A nanobody against an ASCH domain protein, swap by swap

The target is an ASCH domain-containing protein from Actinomycetes: MTFDSQKPPQSAVRVMHLRRPYLDLVASGAKTVEVRVTYPNRRDLAPGQLIRFQAEGAHVLTRVTRVSRYASFEEMLDHEDVAAISGVPESREELLTAIRSIYDETKESLGVITLEVHVVTSES

The starting nanobody is: QVQLVETGGGLVQAGGSLRLSCAASGNLSNIYFMGWFRQAPGKQRELVAAITSSGRTNYADSVKGRFTISRDNTKGSVYLQMNSLKPEDTAVYYCAAYKLDSGGLLYSYWGRGTQVTVSS

Modelled complex:
Amino acid sequence: MTFDSQKPPQSAVRVMHLRRPYLDLVASGAKTVEVRVTYPNRRDLAPGQLIRFQAEGAHVLTRVTRVSRYASFEEMLDHEDVAAISGVPESREELLTAIRSIYDETKESLGVITLEVHVVTSES
Amino acid sequence: QVQLVETGGGLVQAGGSLRLSCAASGNLSNIYFMGWFRQAPGKQRELVAAITSSGRTNYADSVKGRFTISRDNTKGSVYLQMNSLKPEDTAVYYCAAYKLDSGGLLYSYWGRGTQVTVSS
Repeated sequence: MTFDSQKPPQSAVRVMHLRRPYLDLVASGAKTVEVRVTYPNRRDLAPGQLIRFQAEGAHVLTRVTRVSRYASFEEMLDHEDVAAISGVPESREELLTAIRSIYDETKESLGVITLEVHVVTSES
Repeated sequence: QVQLVETGGGLVQAGGSLRLSCAASGNLSNIYFMGWFRQAPGKQRELVAAITSSGRTNYADSVKGRFTISRDNTKGSVYLQMNSLKPEDTAVYYCAAYKLDSGGLLYSYWGRGTQVTVSS
């Protein structure tokens, strides 16, 4: 795969849905790491990808700066900054509990992917 | 379910100080964190400072060492002490409360905002 960060990737924008409270934290710069389970259509995510996160009534354009993959949320939390994922300095256990309330054991068994993202604006 | 009212904004000279207050009312159980965001005209809203229910704090790099967030756990009130203010701190400041329900869903509640203007 060839990455070209200087090319304007208008045709390469991927849309991902994100609940509004989390989208606001991404847009503010507080949340820089998004956590997902590895559905088949996410296996080709790579650095340089543009992602437009959308919620009802809002969106934010970001660029992926890092993609990491893990077997479980516990392994992920050994390697990721909790505050970057949650947007606040919560504990590892609080974040793990919250993530597992969203994704059950079957979903977690698909694998975990993290996307480190930067908000893309004309001023940044 | 949560109502937030900011006070303490105003006009201040560069180098001055202000103290913002956020009065919270309604159902204050299970607040995950509270914080201050700010938005200047034409800019994205940014997180300025946050404080969790356990008292952990986080600050934007641009305000570290100048701003201090604190919380009155008895009343759920949150304060932002702003020292050494700069013109670039000029913005509408919003109090926010984030709640995580028993099903893991995150909800946010916002005040109307209070204007802070820092003149040179």

The site on the target has two main parts. One runs from the loop residue R19 through helical P21, Y22 and L25 to A30. The other is the loop carrying V88, P89 and E90, followed by a helix bearing E94, A98 and I102. Numbering is sequential along each chain, not by an antibody scheme. All structures here are predictions, and the binding outcomes are computed from their interfaces, not measured.

We begin in CDR1 with Y32F. The tyrosine packs against the target's E90 and hydrogen-bonds to it. The predicted effect is negative, so the starting design stays. No reliable pose emerges, but the hydroxyl's bond plausibly matters in this background.

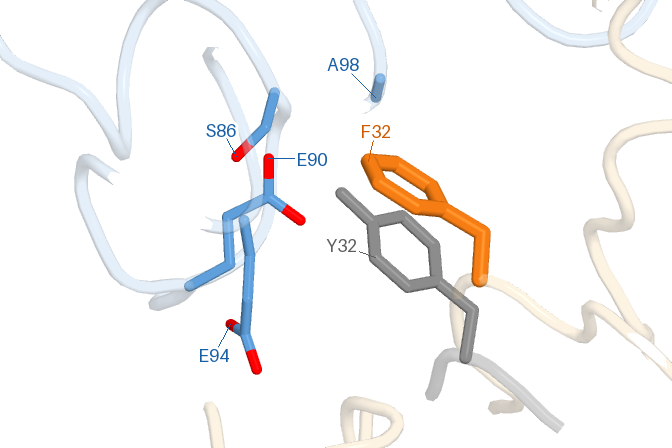
Y32F near the target's S86, E90, E94 and A98, with the old side chain gray, the new one orange and target residues blue. Here and below, any dashes link polar atoms that lie close in one sampled model; the text counts only contacts that most of the models share.

N58G removes a CDR2 side chain that rests on the target's P89. Computed binding goes up, making this the best design so far. Glycine hardly reaches P89, while the binder's L100 gains the target's A98 and its F37 loses the target's L25. Removing a polar group beside proline may let the nanobody settle differently.

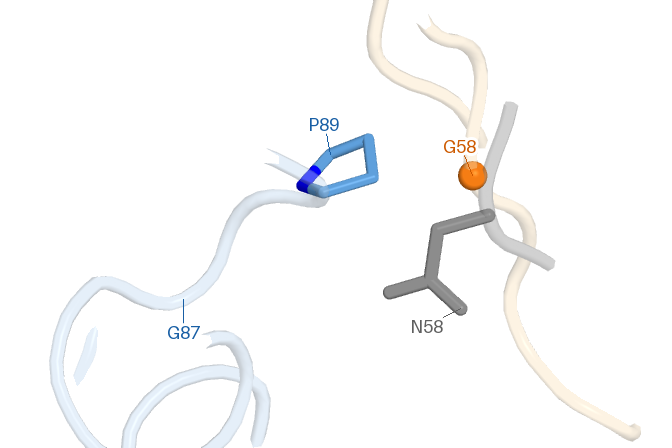
N58G beside the target's G87 and P89.

In CDR3, L100R replaces the leucine now lying against the target's A98. Predicted affinity increases, and the swap is kept. Arginine only grazes the target's E90, E94 and A98, though its charge may suit that acidic patch. Elsewhere, the binder's D101 forms a salt bridge with the target's R19, and Y32 moves its hydrogen bond from the target's E90 to E94. The binder's Y98 loses its packing on the target's L25 and its bond to the P21 backbone.

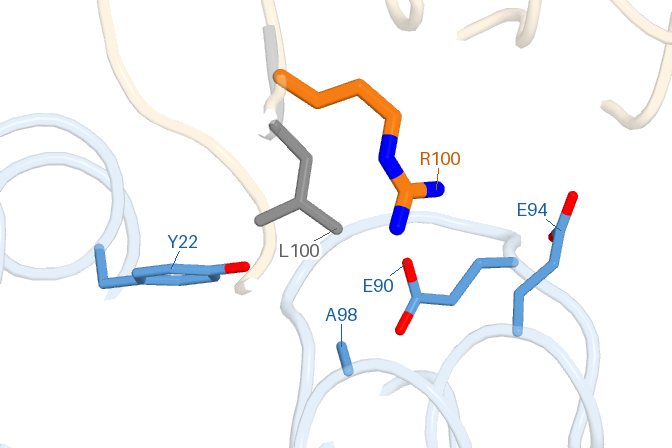
L100R among the target's Y22, E90, E94 and A98.

Y98L changes that CDR3 tyrosine, which still packs on the target's P21. Computed binding goes down sharply, and tyrosine stays. The variant cannot be placed with confidence. Aromatic rings stack well on proline, and leucine probably cannot supply the same flat face.

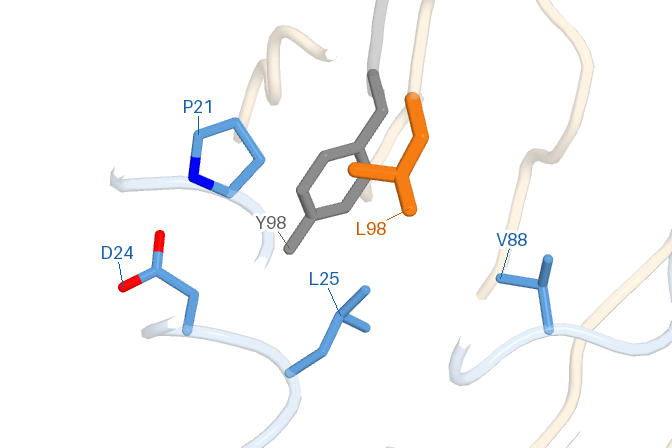
Y98L with the target's P21, D24, L25 and V88.

S108G trims a CDR3 serine that just brushes the target's P21 and D24. The swap is predicted to be strongly deleterious and is dropped. Glycine still skims P21, but salt bridges from the binder's R56 and D101 to the target's E94 and R19, respectively, disappear. The serine's own contacts explain little; it may help hold the loop's shape.

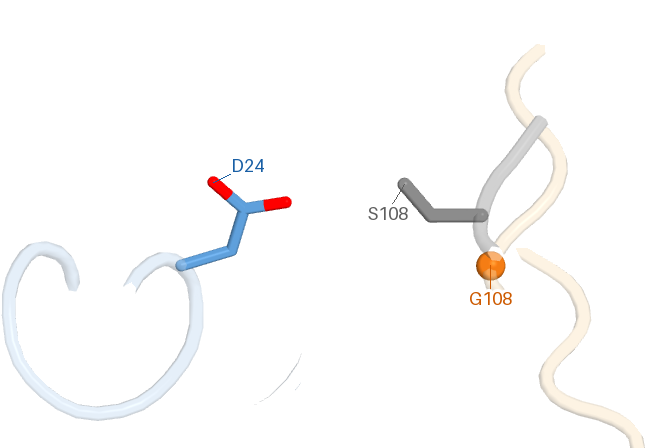
S108G near the target's D24.

F33Y adds a hydroxyl to the CDR1 ring lying on the target's V88. It is predicted to be neutral, so phenylalanine remains. Tyrosine keeps V88, reaches the target's P89 and hydrogen-bonds to E90. That bond may only repay the cost of taking both polar groups out of water.

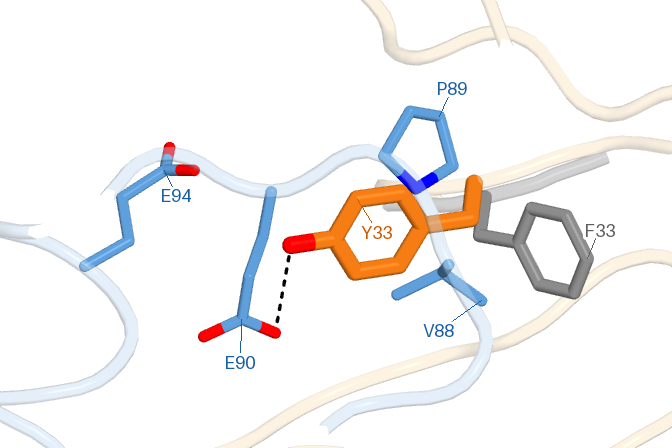
F33Y with the target's V88, P89, E90 and E94.

S108P returns to the serine at the edge of the target's P21 and D24. The predicted effect is strongly negative, and serine is retained. There is no trustworthy pose to inspect, but proline restricts the backbone and removes its amide hydrogen, either of which could disturb the base of CDR3.

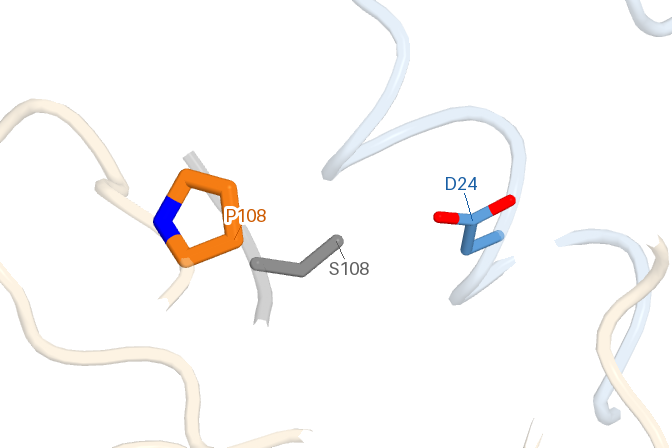
S108P near the target's D24.

Y32F comes up again, now on top of N58G+L100R, where the tyrosine packs on the target's E90 and E94 and hydrogen-bonds to E94. Predicted affinity increases, and the swap is carried forward. Phenylalanine packs on the target's V88 and E90. The binder's T52 also gains V88, and its Y98 recovers the target's L25 and the bond to the P21 backbone, although R56 loses its salt bridge. The same swap has given opposite results, perhaps because the hydroxyl, once bonded to E94, favored a less snug pose.

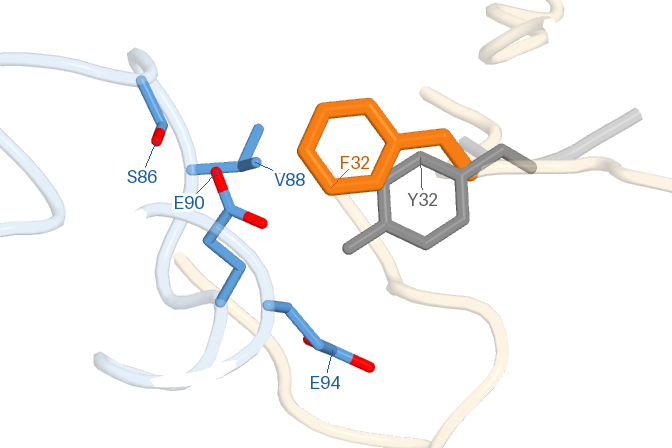
Y32F with the target's S86, V88, E90 and E94.

S108F puts a large ring in place of the serine, which now packs on the target's P21. Computed binding goes down steeply, and the variant is set aside. No dependable pose is found, and crowding is a reasonable guess. With glycine and proline, this suggests the position needs both small size and ordinary backbone behavior.

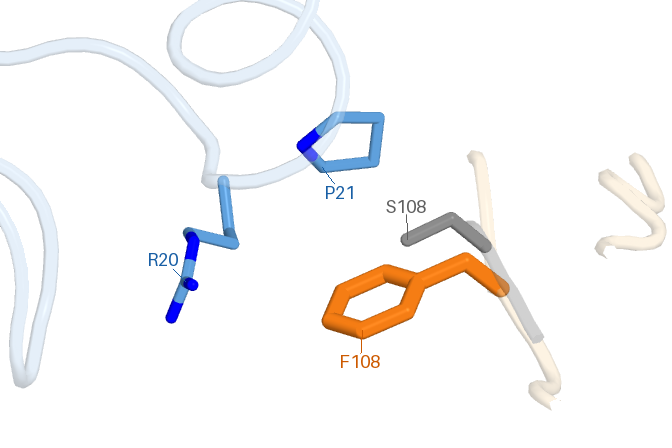
S108F beside the target's R20 and P21.

Y98E replaces the tyrosine that packs on the target's P21 and L25 and bonds to the P21 backbone. Predicted affinity decreases greatly, so tyrosine stays. The pose is uncertain, but a carboxylate is a poor partner for nonpolar side chains and cannot normally donate a hydrogen bond to a backbone carbonyl.

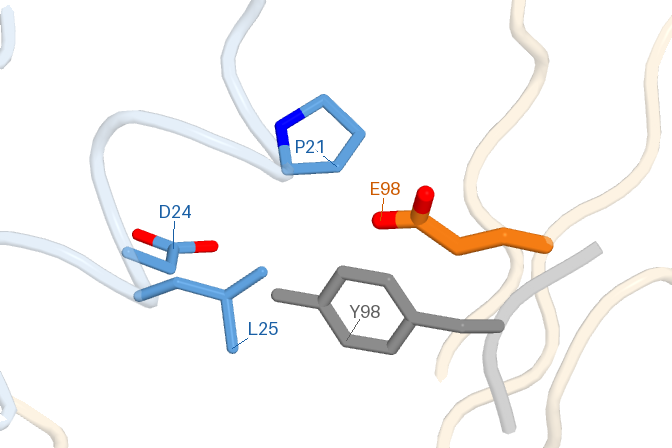
Y98E with the target's P21, D24 and L25.

L105I reshapes a CDR3 side chain that touches the target's I102. It is predicted to be beneficial and joins the best design so far. Isoleucine packs on the target's R19 instead. Branching nearer the backbone may steady the loop against the arginine's aliphatic stem, though one exchanged contact is thin evidence.

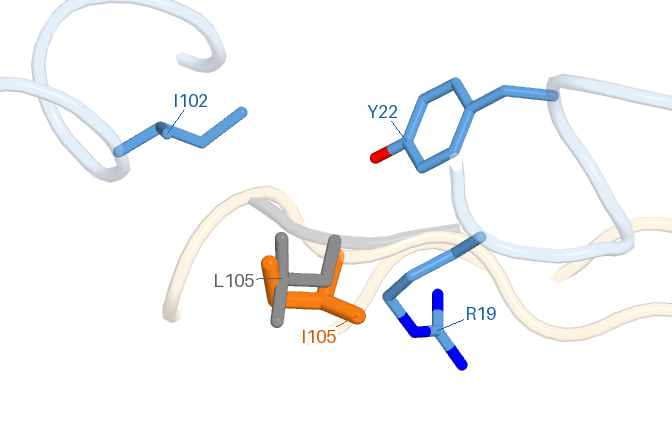
L105I among the target's R19, Y22 and I102.

F32L removes the ring packed against the target's V88 and E90. The predicted effect is strongly negative, and phenylalanine is kept. Leucine holds V88 but not E90. Despite new hydrogen bonds from CDR3, the binder's T52 loses the target's V88, and its R56 loses the target's P89 and S91. An aromatic ring here seems to help seat CDR2 as well.

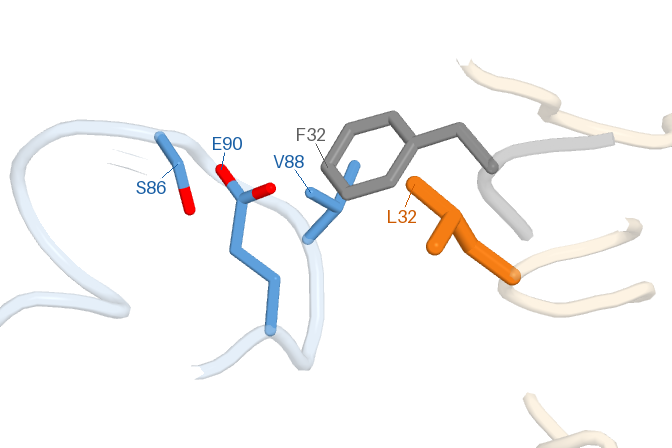
F32L with the target's S86, V88 and E90.

Y98L is tried in the current background, where tyrosine has both its packing on the target's P21 and L25 and its backbone bond. Again computed binding goes down sharply, and the swap is discarded without a credible pose. Since leucine also fared badly when that bond was absent, the ring itself probably matters.

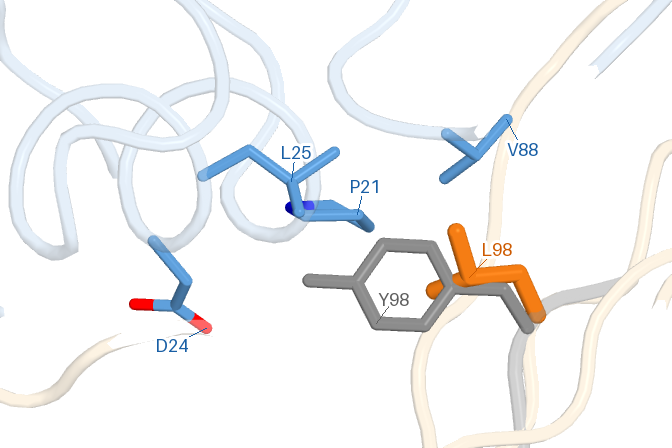
Y98L in the newer background, with the target's P21, D24, L25 and V88.

L106W enlarges a CDR3 residue that packs on the target's Y22 and hydrogen-bonds through its backbone to R19 and Y22. This is predicted to be highly deleterious, so leucine remains. Tryptophan packs on the target's P21 and Y22, but both hydrogen bonds vanish, and CDR1 and CDR2 lose contacts too. Its bulk probably pushes the loop out of register.

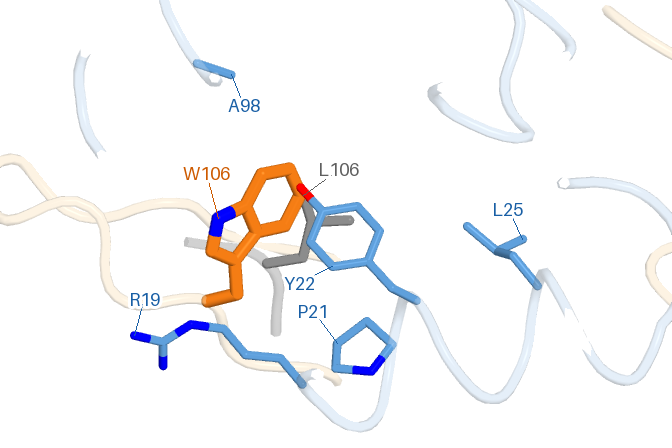
L106W among the target's R19, P21, Y22, L25 and A98.

G104I adds a side chain where the CDR3 backbone hydrogen-bonds to the target's Y22. Predicted affinity decreases, and glycine stays. Isoleucine packs on the target's R19 and I102, while the binder's I105 shifts from R19 to P21 and Y22, taking over the Y22 bond. The binder's L106 loses its bond to R19. Glycine likely allows a turn that a branched residue distorts.

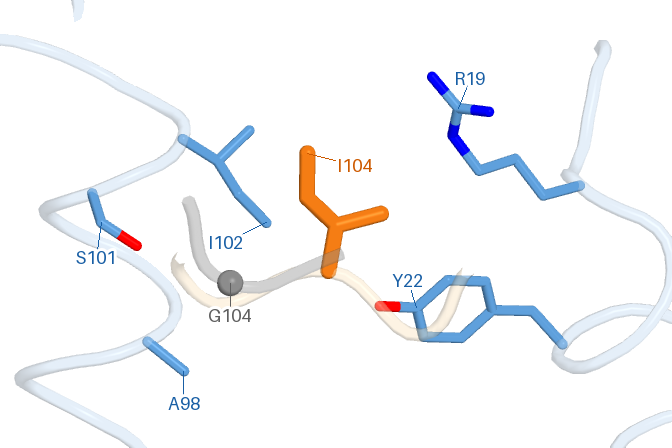
G104I with the target's R19, Y22, A98, S101 and I102.

The best design overall carries Y32F+N58G+L100R+L105I. Its modelled interface is confident, and its predicted affinity is far above that of the start: QVQLVETGGGLVQAGGSLRLSCAASGNLSNIFFMGWFRQAPGKQRELVAAITSSGRTGYADSVKGRFTISRDNTKGSVYLQMNSLKPEDTAVYYCAAYKRDSGGILYSYWGRGTQVTVSS

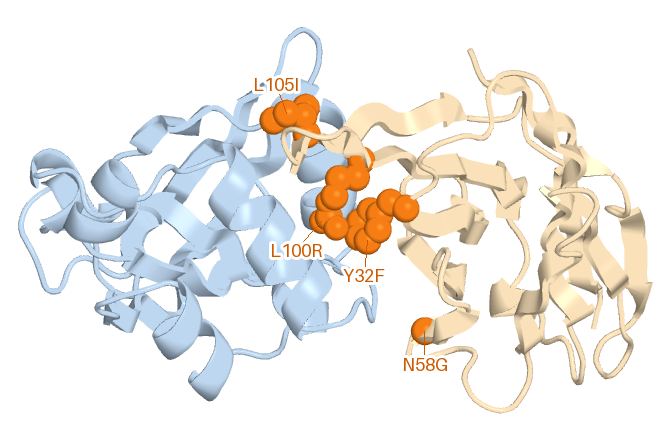
The final complex, with the target pale blue, the binder pale orange and side chains that differ from the start as orange spheres.

For this target, the predictions favor aromatic rings on two nonpolar patches: the binder's Y98 on the target's P21 and L25, and its F32 and F33 on the target's V88. Phenylalanine at 32 is preferred only after the swaps at 58 and 100. Those positions favor glycine beside the target's P89 and arginine by the acidic patch, where R100 ends up salt-bridged to the target's E90.

Against the target's R19 and Y22, the predictions favor the binder's G104, I105 and L106, with their backbone hydrogen bonds intact, followed by serine at 108 against the target's P21. They disfavor losing the ring at binder positions 32 or 98, adding bulk at 104, 106 or 108, and placing glycine or proline at 108.